# Editing a nanobody against a bacterial anti-sigma factor antagonist

The target is a bacterial anti-sigma factor antagonist, or possibly one domain of it: MAVFQYSSTKHGGVTVIHIGGSLDAETSPKFDSKIKGEIDKGARKIVCNMAHLDYIASAGLGVLIAANDILSKQGGEIRLSAMNEKIKKIFKLLGFIRLFKLFESDQKAIDSFKGL

The starting nanobody, numbered sequentially along its chain: QVQLVETGGGLVQAGGSLRLSCAASGNISSIVTIGWFRQAPGKQRELVAAIILGSVINYADSVKGRFTISRDNTKGSVYLQMNSLKPEDTAVYYCAAFELLPENKIIEYWGRGTQVTVSS

Predicted complex (target, then binder):
């Protein structure tokens, strides 16, 4: 089983990233490099699908925070989709739910950017 | 282990101010979130203000502009300055810290709470 999985596609002006497996101290640098690469190539509106994410450590949470901070300075944002209930509970308890907009599906998250 | 001790609660008239202090001791190196929660009689405990990953601050909408959370990094103390207090701010205020462990486990640390009563 792959420890961390990453893919991205474009849907108009929105970059949709799918992550899966585990985000821990060993895998978070790869996520960091990949998402910063998207931003460097001009991504501004990002949907991060978390449907297949089994585990997230503070390092992985930190990558999301840092990427969103970079994007906010460039007029962009990360929005999250398809988070399972276990991960969602962690985000709620740690206060991360208020930092990101969460959607049940990629399409709803993509559509949320159309009013911008 | 993390231990949290609140001080600074009391009785104050509406429009007044209070400053709550939370002394945090123990191994705080893996704390992701630290802040203040409150629980009024018959109500569920709710977030008031928190510091996330040492830098990002989150406030409940009902307290924005009136309450300020701050932290003394050298002492590990967390403070809540409460201005323009209203009777609806009456509650037991808890300092809380949250540690994220492997496999998505969260350890919650709570103080005993301090009563804040705002009279009209």
């Amino acid at each position: 089983m792959a420890v961390f999985q990453y893919s991205s596609t474009k849907h108009g002006g929105v970059t949709v990233i799918h992550i899966g497996g585990s985000l821990d101290a060993e895998t978070s640098p790869k996520f960091d490099s990949k998402i910063k690469g998207e931003i460097d190539k001009g991504a501004r509106k990002i949907v991060c699908n978390m449907a297949h994410l089994d585990y997230i450590a503070s390092a992985g949470l930190g990558v999301l925070i840092a990427a969103n901070d970079i994007l906010s300075k460039q007029g962009g944002e990360i929005r999250l989709s398809a988070m399972n209930e276990k991960i969602k509970k962690i985000f709620k308890l740690l206060g991360f739910i208020r930092l990101f907009k969460l959607f049940e599906s990629d399409q709803k998250a993509i559509d949320s950017f159309k009013g911008l | 282990q993390v231990q949290l001790v609140e001080t600074g609660g009391g009785l104050v008239q509406a429009g007044g101010s209070l400053r709550l202090s939370c002394a945090a001791s123990g191994n705080i190196s893996s704390i992701v979130t630290i802040g203040w929660f409150r629980q009024a009689p018959g109500k569920q405990r709710e977030l008031v203000a928190a510091i996330i990953l040492g830098s990002v601050i989150n406030y409940a909408d009902s307290v924005k502009g009136r309450f300020t959370i701050s932290r003394d990094n050298t002492k590990g103390s967390v403070y809540l300055q409460m201005n323009s207090l209203k009777p609806e701010d009456t509650a037991v205020y808890y300092c809380a810290a949250f540690e994220l462990l492997p496999e998505n486990k969260i350890i919650e640390y709570w103080g005993r709470g301090t009563q804040v009563t705002v009279s009209s």

All structures and effects on binding here were computed, and none was measured in an experiment.

## 1. L100F and E103D

The first variant paired L100F with E103D in the binder's CDR3 loop. L100 had rested against the target's A57 and L94, while E103 only grazed its Y55 and K86.

Together, the edits were predicted to hurt binding badly, and the starting design was kept. The variant had no reliable placement on the target. A phenylalanine ring may have been too bulky for the leucine's spot, but the two edits could not be judged separately.

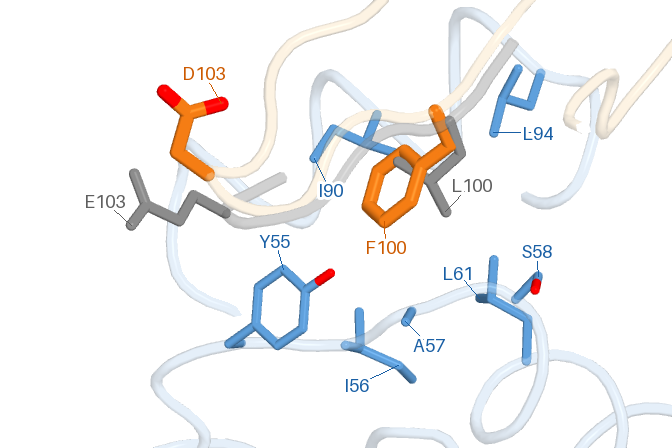
L100F and E103D near the target's Y55, A57 and L94, with old side chains in gray, new ones in orange and target residues in blue. Here and below, any dashes link polar atoms that lie close in one sampled model; the text counts only contacts that most of the models share.

## 2. I52T

I52T changed a CDR2 isoleucine that lay against the target's G95, F96 and L99.

With I52T, predicted affinity fell sharply, and the edit was dropped. The binding pose became uncertain. Threonine is branched like isoleucine, but smaller and polar, so it probably made a poor partner for this greasy patch.

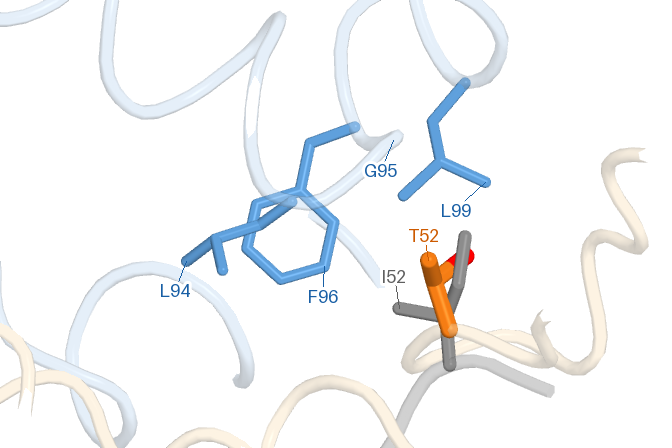
I52T beside the target's G95, F96 and L99.

## 3. L101H and I106P

L101H and I106P both fell in CDR3. L101 had hardly reached the target's Y55, whereas I106 sat against its helical residues I90, L93 and L94.

Predicted binding went down relative to the starting design, which remained the best so far. No dependable pose emerged. Proline could have bent the loop away from the helix, though the histidine may also have contributed.

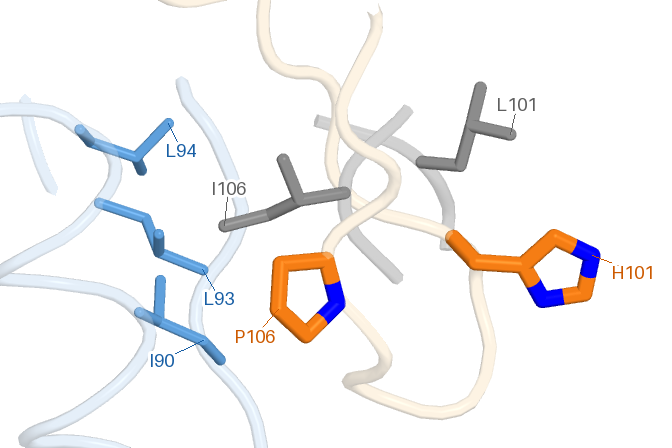
I106P and L101H, with the target's I90, L93 and L94.

## 4. N58D

N58D put a negative charge on a CDR2 position where asparagine had leaned against the target's R98.

In this binder, N58D boosted predicted binding, and the variant became the best design so far. D58 kept the contact with R98 and added a salt bridge. Aspartate is nearly the same shape as asparagine, so it likely supplied a complementary charge without needing more room. The gain came even though the binder's F98 lost touch with target L94, and its N104 lost a hydrogen bond to the backbone of target I56.

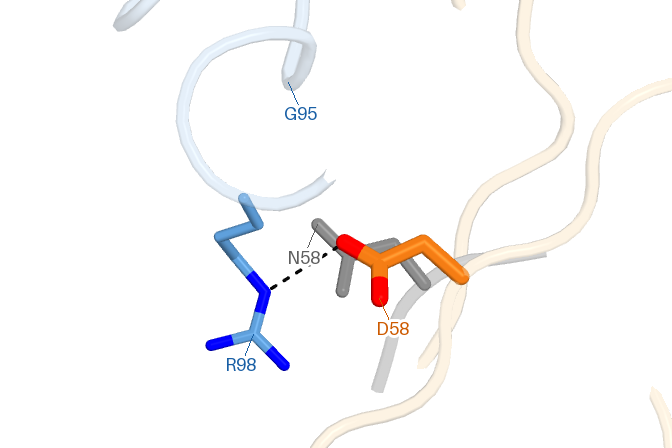
N58D with the target's G95 and R98.

## 5. I52L and E103T

On top of N58D came I52L in CDR2 and E103T in CDR3. I52 had covered the target's G95, F96 and L99, and E103 had just brushed its Y55.

The pair was predicted to help binding greatly, and both edits were carried forward. L52 and T103 touched the same target residues as their predecessors. Nearby, the backbone of binder P102 gained a hydrogen bond to target Y55, and binder N104 switched its hydrogen bond from the backbone of target D54 to that of I56. Leucine may have fitted the patch better, or threonine may have helped CDR3 settle. Neither edit was tried alone.

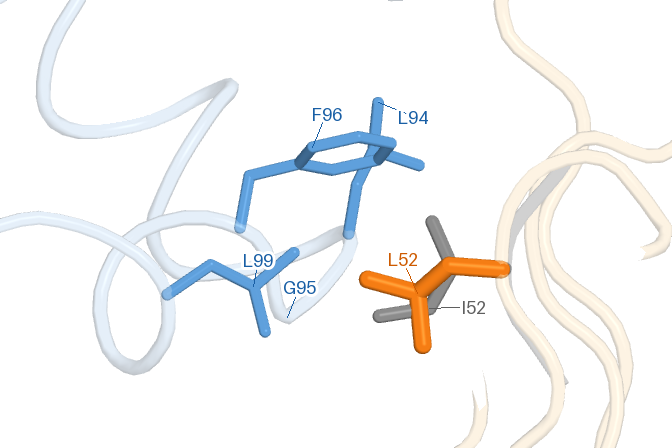
I52L against the target's L94, G95, F96 and L99.

## 6. D58E

D58E lengthened the binder's acidic side chain, which had been paired with the target's R98, by one carbon.

With D58E, modelled affinity dropped steeply, so aspartate stayed. E58 still formed the salt bridge and also touched target L99. The binder's D61 gained a salt bridge to R98 and its F98 met target L93, but framework residue L47 lost its contact with R98. The longer side chain may have shifted the arginine out of a snug position, although the contacts alone did not explain so large a loss.

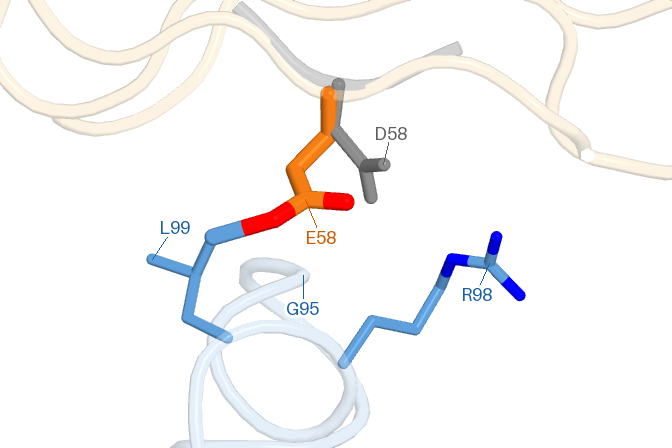
D58E with the target's G95, R98 and L99.

## 7. L52V and L53V

L52V and L53V shortened neighboring CDR2 leucines. L52 had contacted the target's G95, F96 and L99, and L53 its L61 and F96.

Computed binding was far below that of the best design so far, and both leucines were retained. The variant could not be placed with confidence. Valine is hydrophobic but has less reach, so the pair may have left gaps around target F96. How much each edit mattered was unknown.

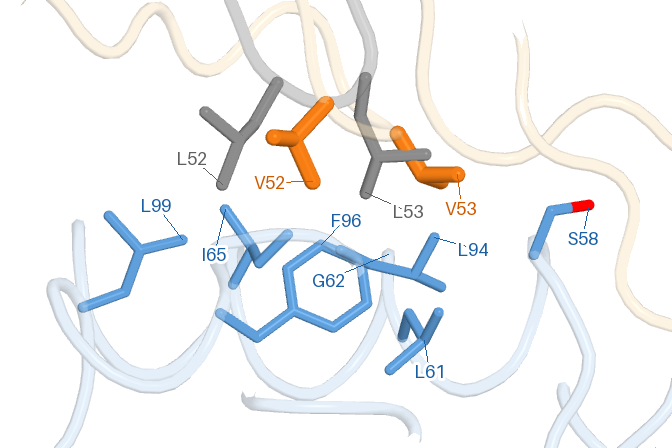
L52V and L53V near the target's L61, F96 and L99.

## 8. L53Y

L53Y placed an aromatic ring where the binder's leucine had met the target's L61 and F96.

This edit greatly reduced predicted binding and was set aside. Y53 lay against the target's S58 and G62 instead, with a hydrogen bond to the S58 backbone, and binder L100 lost contact with target L94. The new polar bond apparently could not make up for the lost hydrophobic packing.

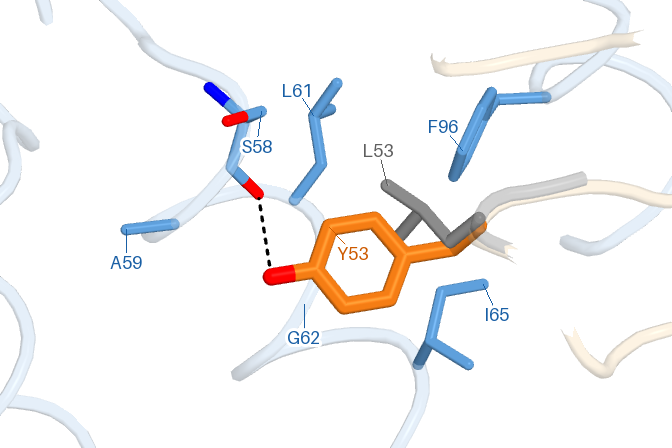
L53Y among the target's S58, L61, G62 and F96.

## 9. Y59E

Y59E changed a CDR2 tyrosine whose backbone was hydrogen-bonded to the target's R98.

The edit was predicted to hurt binding, and tyrosine was kept. E59 made the same backbone bond and gained no salt bridge, so the contacts did not account for the decline. The ring may have helped support the nanobody's own structure.

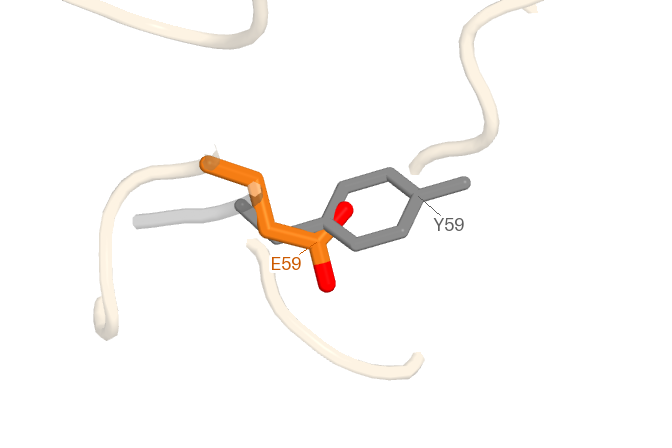
Y59E on the binder, with no target residue close enough to be drawn.

## 10. L100P

L100P introduced proline at the CDR3 position that had touched the target's A57 and L94.

With L100P, expected affinity fell a long way, and the edit was discarded. P100 still met L94 but no longer reached A57. Binder P102 lost its bond to target Y55, binder N104 moved its bond from target I56 back to D54, and binder L53 picked up target S58. A short, rigid proline probably both filled less space and reshaped the loop.

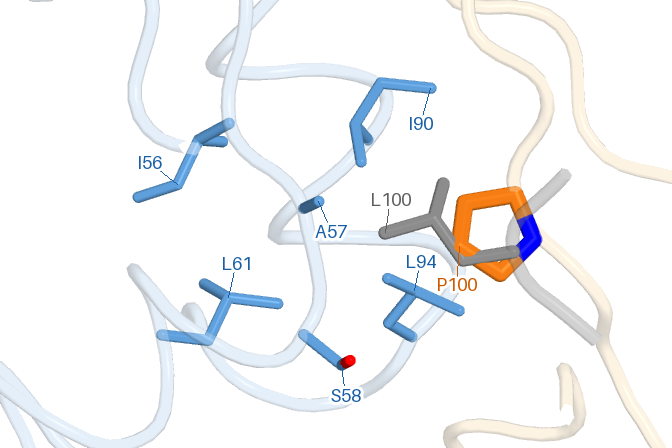
L100P near the target's A57 and L94.

## 11. L100P and N104Y

This variant combined L100P with N104Y. In the best design so far, L100 touched the target's A57 and L94, while N104 lay against its Y55 and I90 and bonded to the I56 backbone.

Predicted binding was down heavily, and neither edit was adopted. Y104 bonded to the backbone of target D54 and contacted D54, K86, I87 and I90. P100 again reached only L94, and binder P102 touched target Y55 without its hydrogen bond. Since L100P had a large predicted cost alone, this showed only that tyrosine did not rescue it.

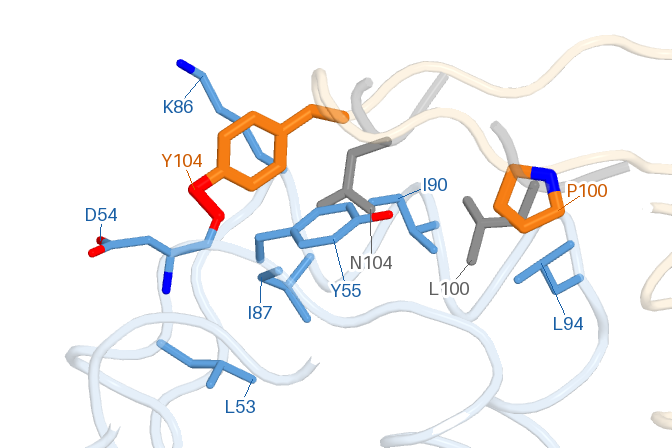
N104Y and L100P with the target's D54, K86, I87, I90 and L94.

## 12. L53I

L53I swapped the CDR2 leucine next to the target's L61 and F96 for its isomer.

In this binder, L53I cut predicted binding sharply, so leucine stayed. I53 held on to F96 but touched target S58 in place of L61. Tyrosine had also lost L61, which suggested that leucine's particular shape, branching farther from the backbone, let it span both hydrophobic residues.

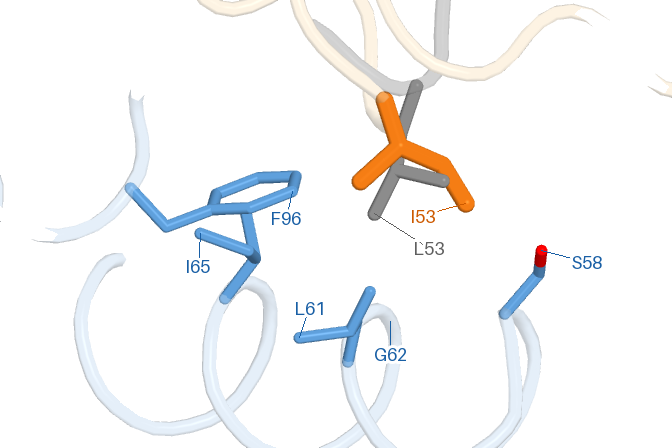
L53I with the target's S58, L61 and F96.

## 13. I106L

I106L made the opposite swap in CDR3, where isoleucine had sat on the target's I90, L93 and L94.

The edit was predicted to hurt binding severely and was not kept. L106 retained L93 and L94 but lost I90, while binder L100 traded target L94 for I90. Moving the branch outward seemed to disturb how these two binder side chains shared the helix.

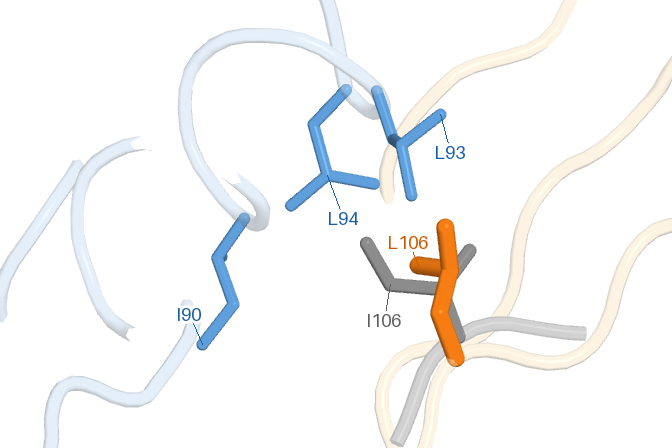
I106L against the target's I90, L93 and L94.

## 14. P102I

P102I replaced the CDR3 proline whose backbone was hydrogen-bonded to the target's Y55.

With P102I, predicted affinity stayed about where it was, and the best design so far kept its proline. I102 made the same bond. A contact made through the backbone can survive a change of side chain, which likely explained the tolerance.

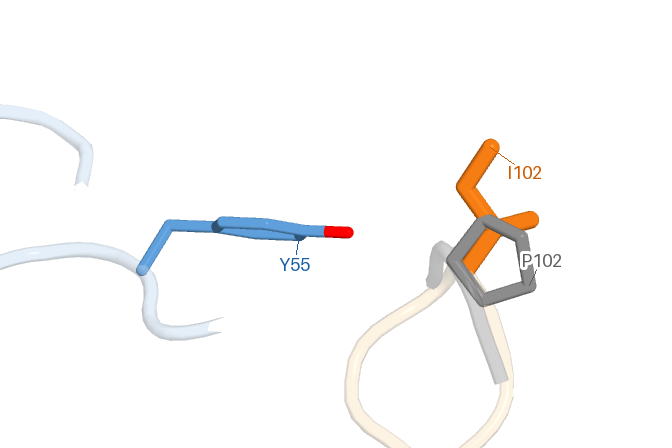
P102I beside the target's Y55.

## 15. E108I

E108I removed a charge from a CDR3 position that had only skimmed the target's L93.

Modelled binding was far lower than for the best design so far, and glutamate remained. No trustworthy pose was found. So faint an original contact could not explain the result, and the glutamate may have mattered more to the loop's own conformation.

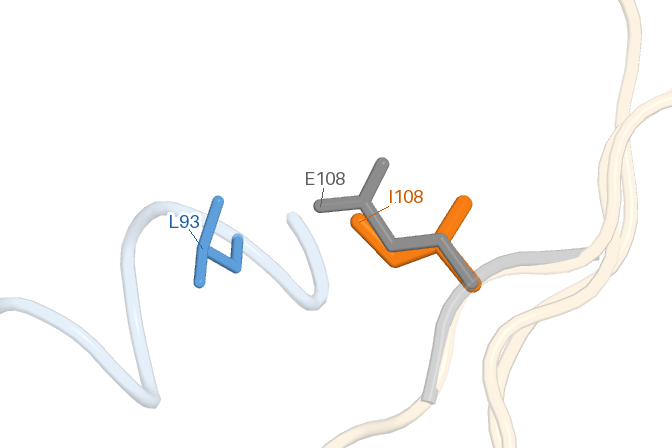
E108I laid onto the earlier design's pose, near the target's L93.

## 16. I106V

I106V trimmed one carbon from the CDR3 isoleucine that contacted the target's I90, L93 and L94.

The edit boosted predicted binding and joined the best design so far. V106 kept all of those partners, so the contacts did not reveal the source of the gain. Like isoleucine and unlike leucine, valine branches right next to the backbone. It may have preserved that fit while easing some crowding.

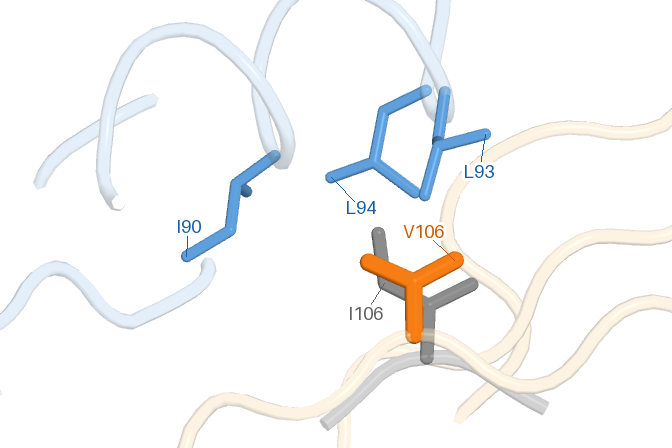
I106V against the target's I90, L93 and L94.

## 17. L52W

L52W put the largest side chain on the CDR2 position facing the target's G95, F96 and L99.

Tryptophan was predicted to hurt binding greatly, and leucine was retained. W52 kept those partners and added a hydrogen bond to the backbone of target L94. The binder's L53, F98 and L100 gained contacts with target I65, L94 and I90, respectively, but its T33 stopped packing against L94. The bulky ring probably forced its neighbors into a poorer fit despite the added contacts.

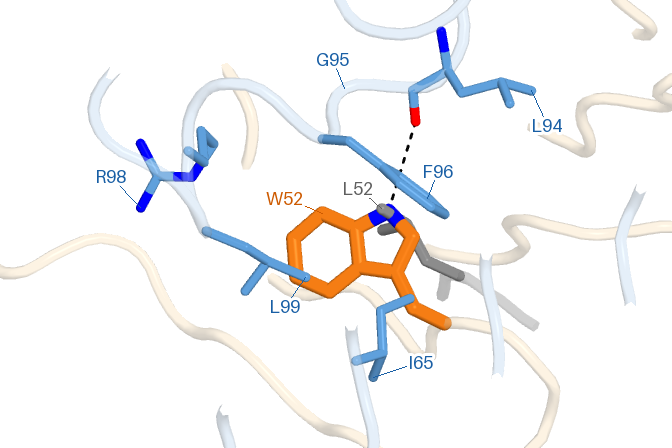
L52W with the target's L94, G95, F96 and L99.

## 18. L100N

L100N put a polar side chain of similar size where the binder's leucine had touched the target's A57 and L94.

With L100N, computed affinity fell steeply, and the edit was dropped. N100 stayed on L94 and bonded to the backbone of target I56, but lost A57. Binder P102 lost its bond to target Y55, and binder L52 and V56 both came away from target L99. New contacts from binder L53 to target S58 and binder N104 to target D54 echoed the proline variant. Leucine's hydrophobic bulk here probably helped seat the wider interface.

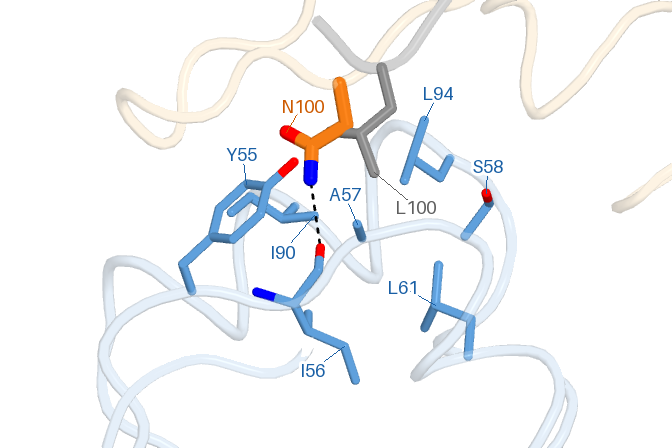
L100N near the target's I56, A57 and L94.

## 19. N104P

N104P replaced the CDR3 asparagine that lay against the target's Y55, K86 and I90 and bonded to its I56 backbone.

Predicted binding was down by a wide margin, so asparagine stayed. P104 touched the same side chains, and binder L53 and L100 gained target S58 and I90, respectively. However, the bond to I56 disappeared, as did the one from binder P102 to target Y55. Proline cannot donate a hydrogen bond and restricts the backbone, and either could have loosened the loop's hold.

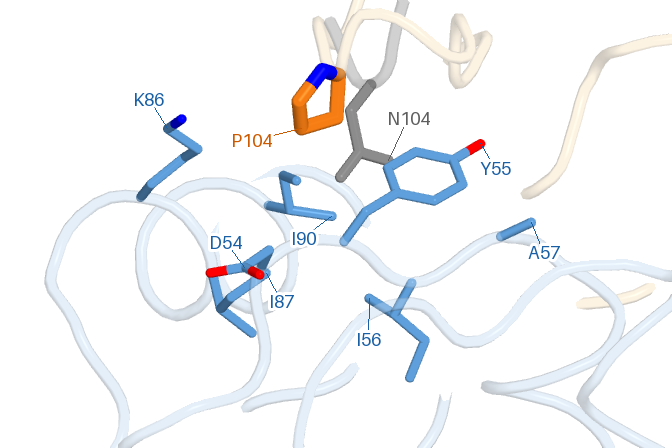
N104P with the target's Y55, I56, K86 and I90.

## The final design

The best design overall was variant 16, carrying I52L, N58D, E103T and I106V. Its predicted binding was far better than the starting design's, and its interface was modelled with confidence.

Its sequence: QVQLVETGGGLVQAGGSLRLSCAASGNISSIVTIGWFRQAPGKQRELVAAILLGSVIDYADSVKGRFTISRDNTKGSVYLQMNSLKPEDTAVYYCAAFELLPTNKVIEYWGRGTQVTVSS

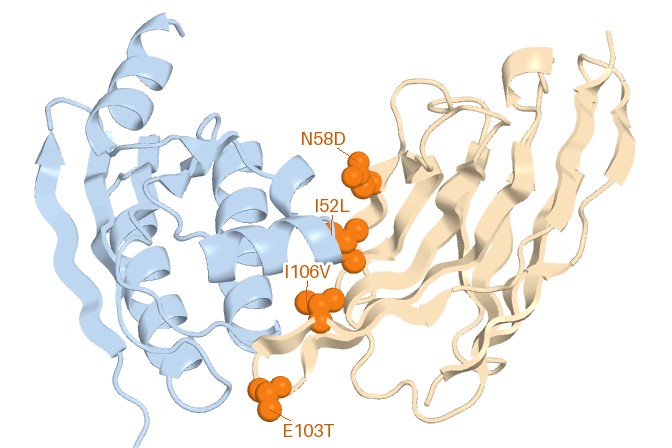
The final complex, with the target in pale blue, the binder in pale orange and the side chains that differ from the start as orange spheres.

## What this target wants from a binder

The predictions favored closely fitted aliphatic side chains over the target's hydrophobic helical surface. That meant leucine at binder position 52 against G95, F96 and L99, leucine at 53 spanning L61 and F96, and leucine at 100 between A57 and L94. At binder position 106, valine suited the target's I90, L93 and L94 best. The binder's V32, T33 and V56 completed this surface but were never varied.

Around it, the predictions favored a few well-placed polar contacts: a short aspartate at binder position 58 for the target's R98, and asparagine at 104 bonded to the target's I56 backbone. Binder positions 59 and 102 bonded through their backbones to target R98 and Y55. Position 102 tolerated isoleucine, while 59 did better with tyrosine than glutamate.

The edits to avoid, by these predictions, were threonine or tryptophan at binder position 52, tyrosine at 53, asparagine at 100, proline at 100 or 104, and isoleucine in place of E108. Even conservative swaps such as L53I, I106L and D58E carried large predicted costs, and an extra hydrogen bond or salt bridge did not guarantee a better fit.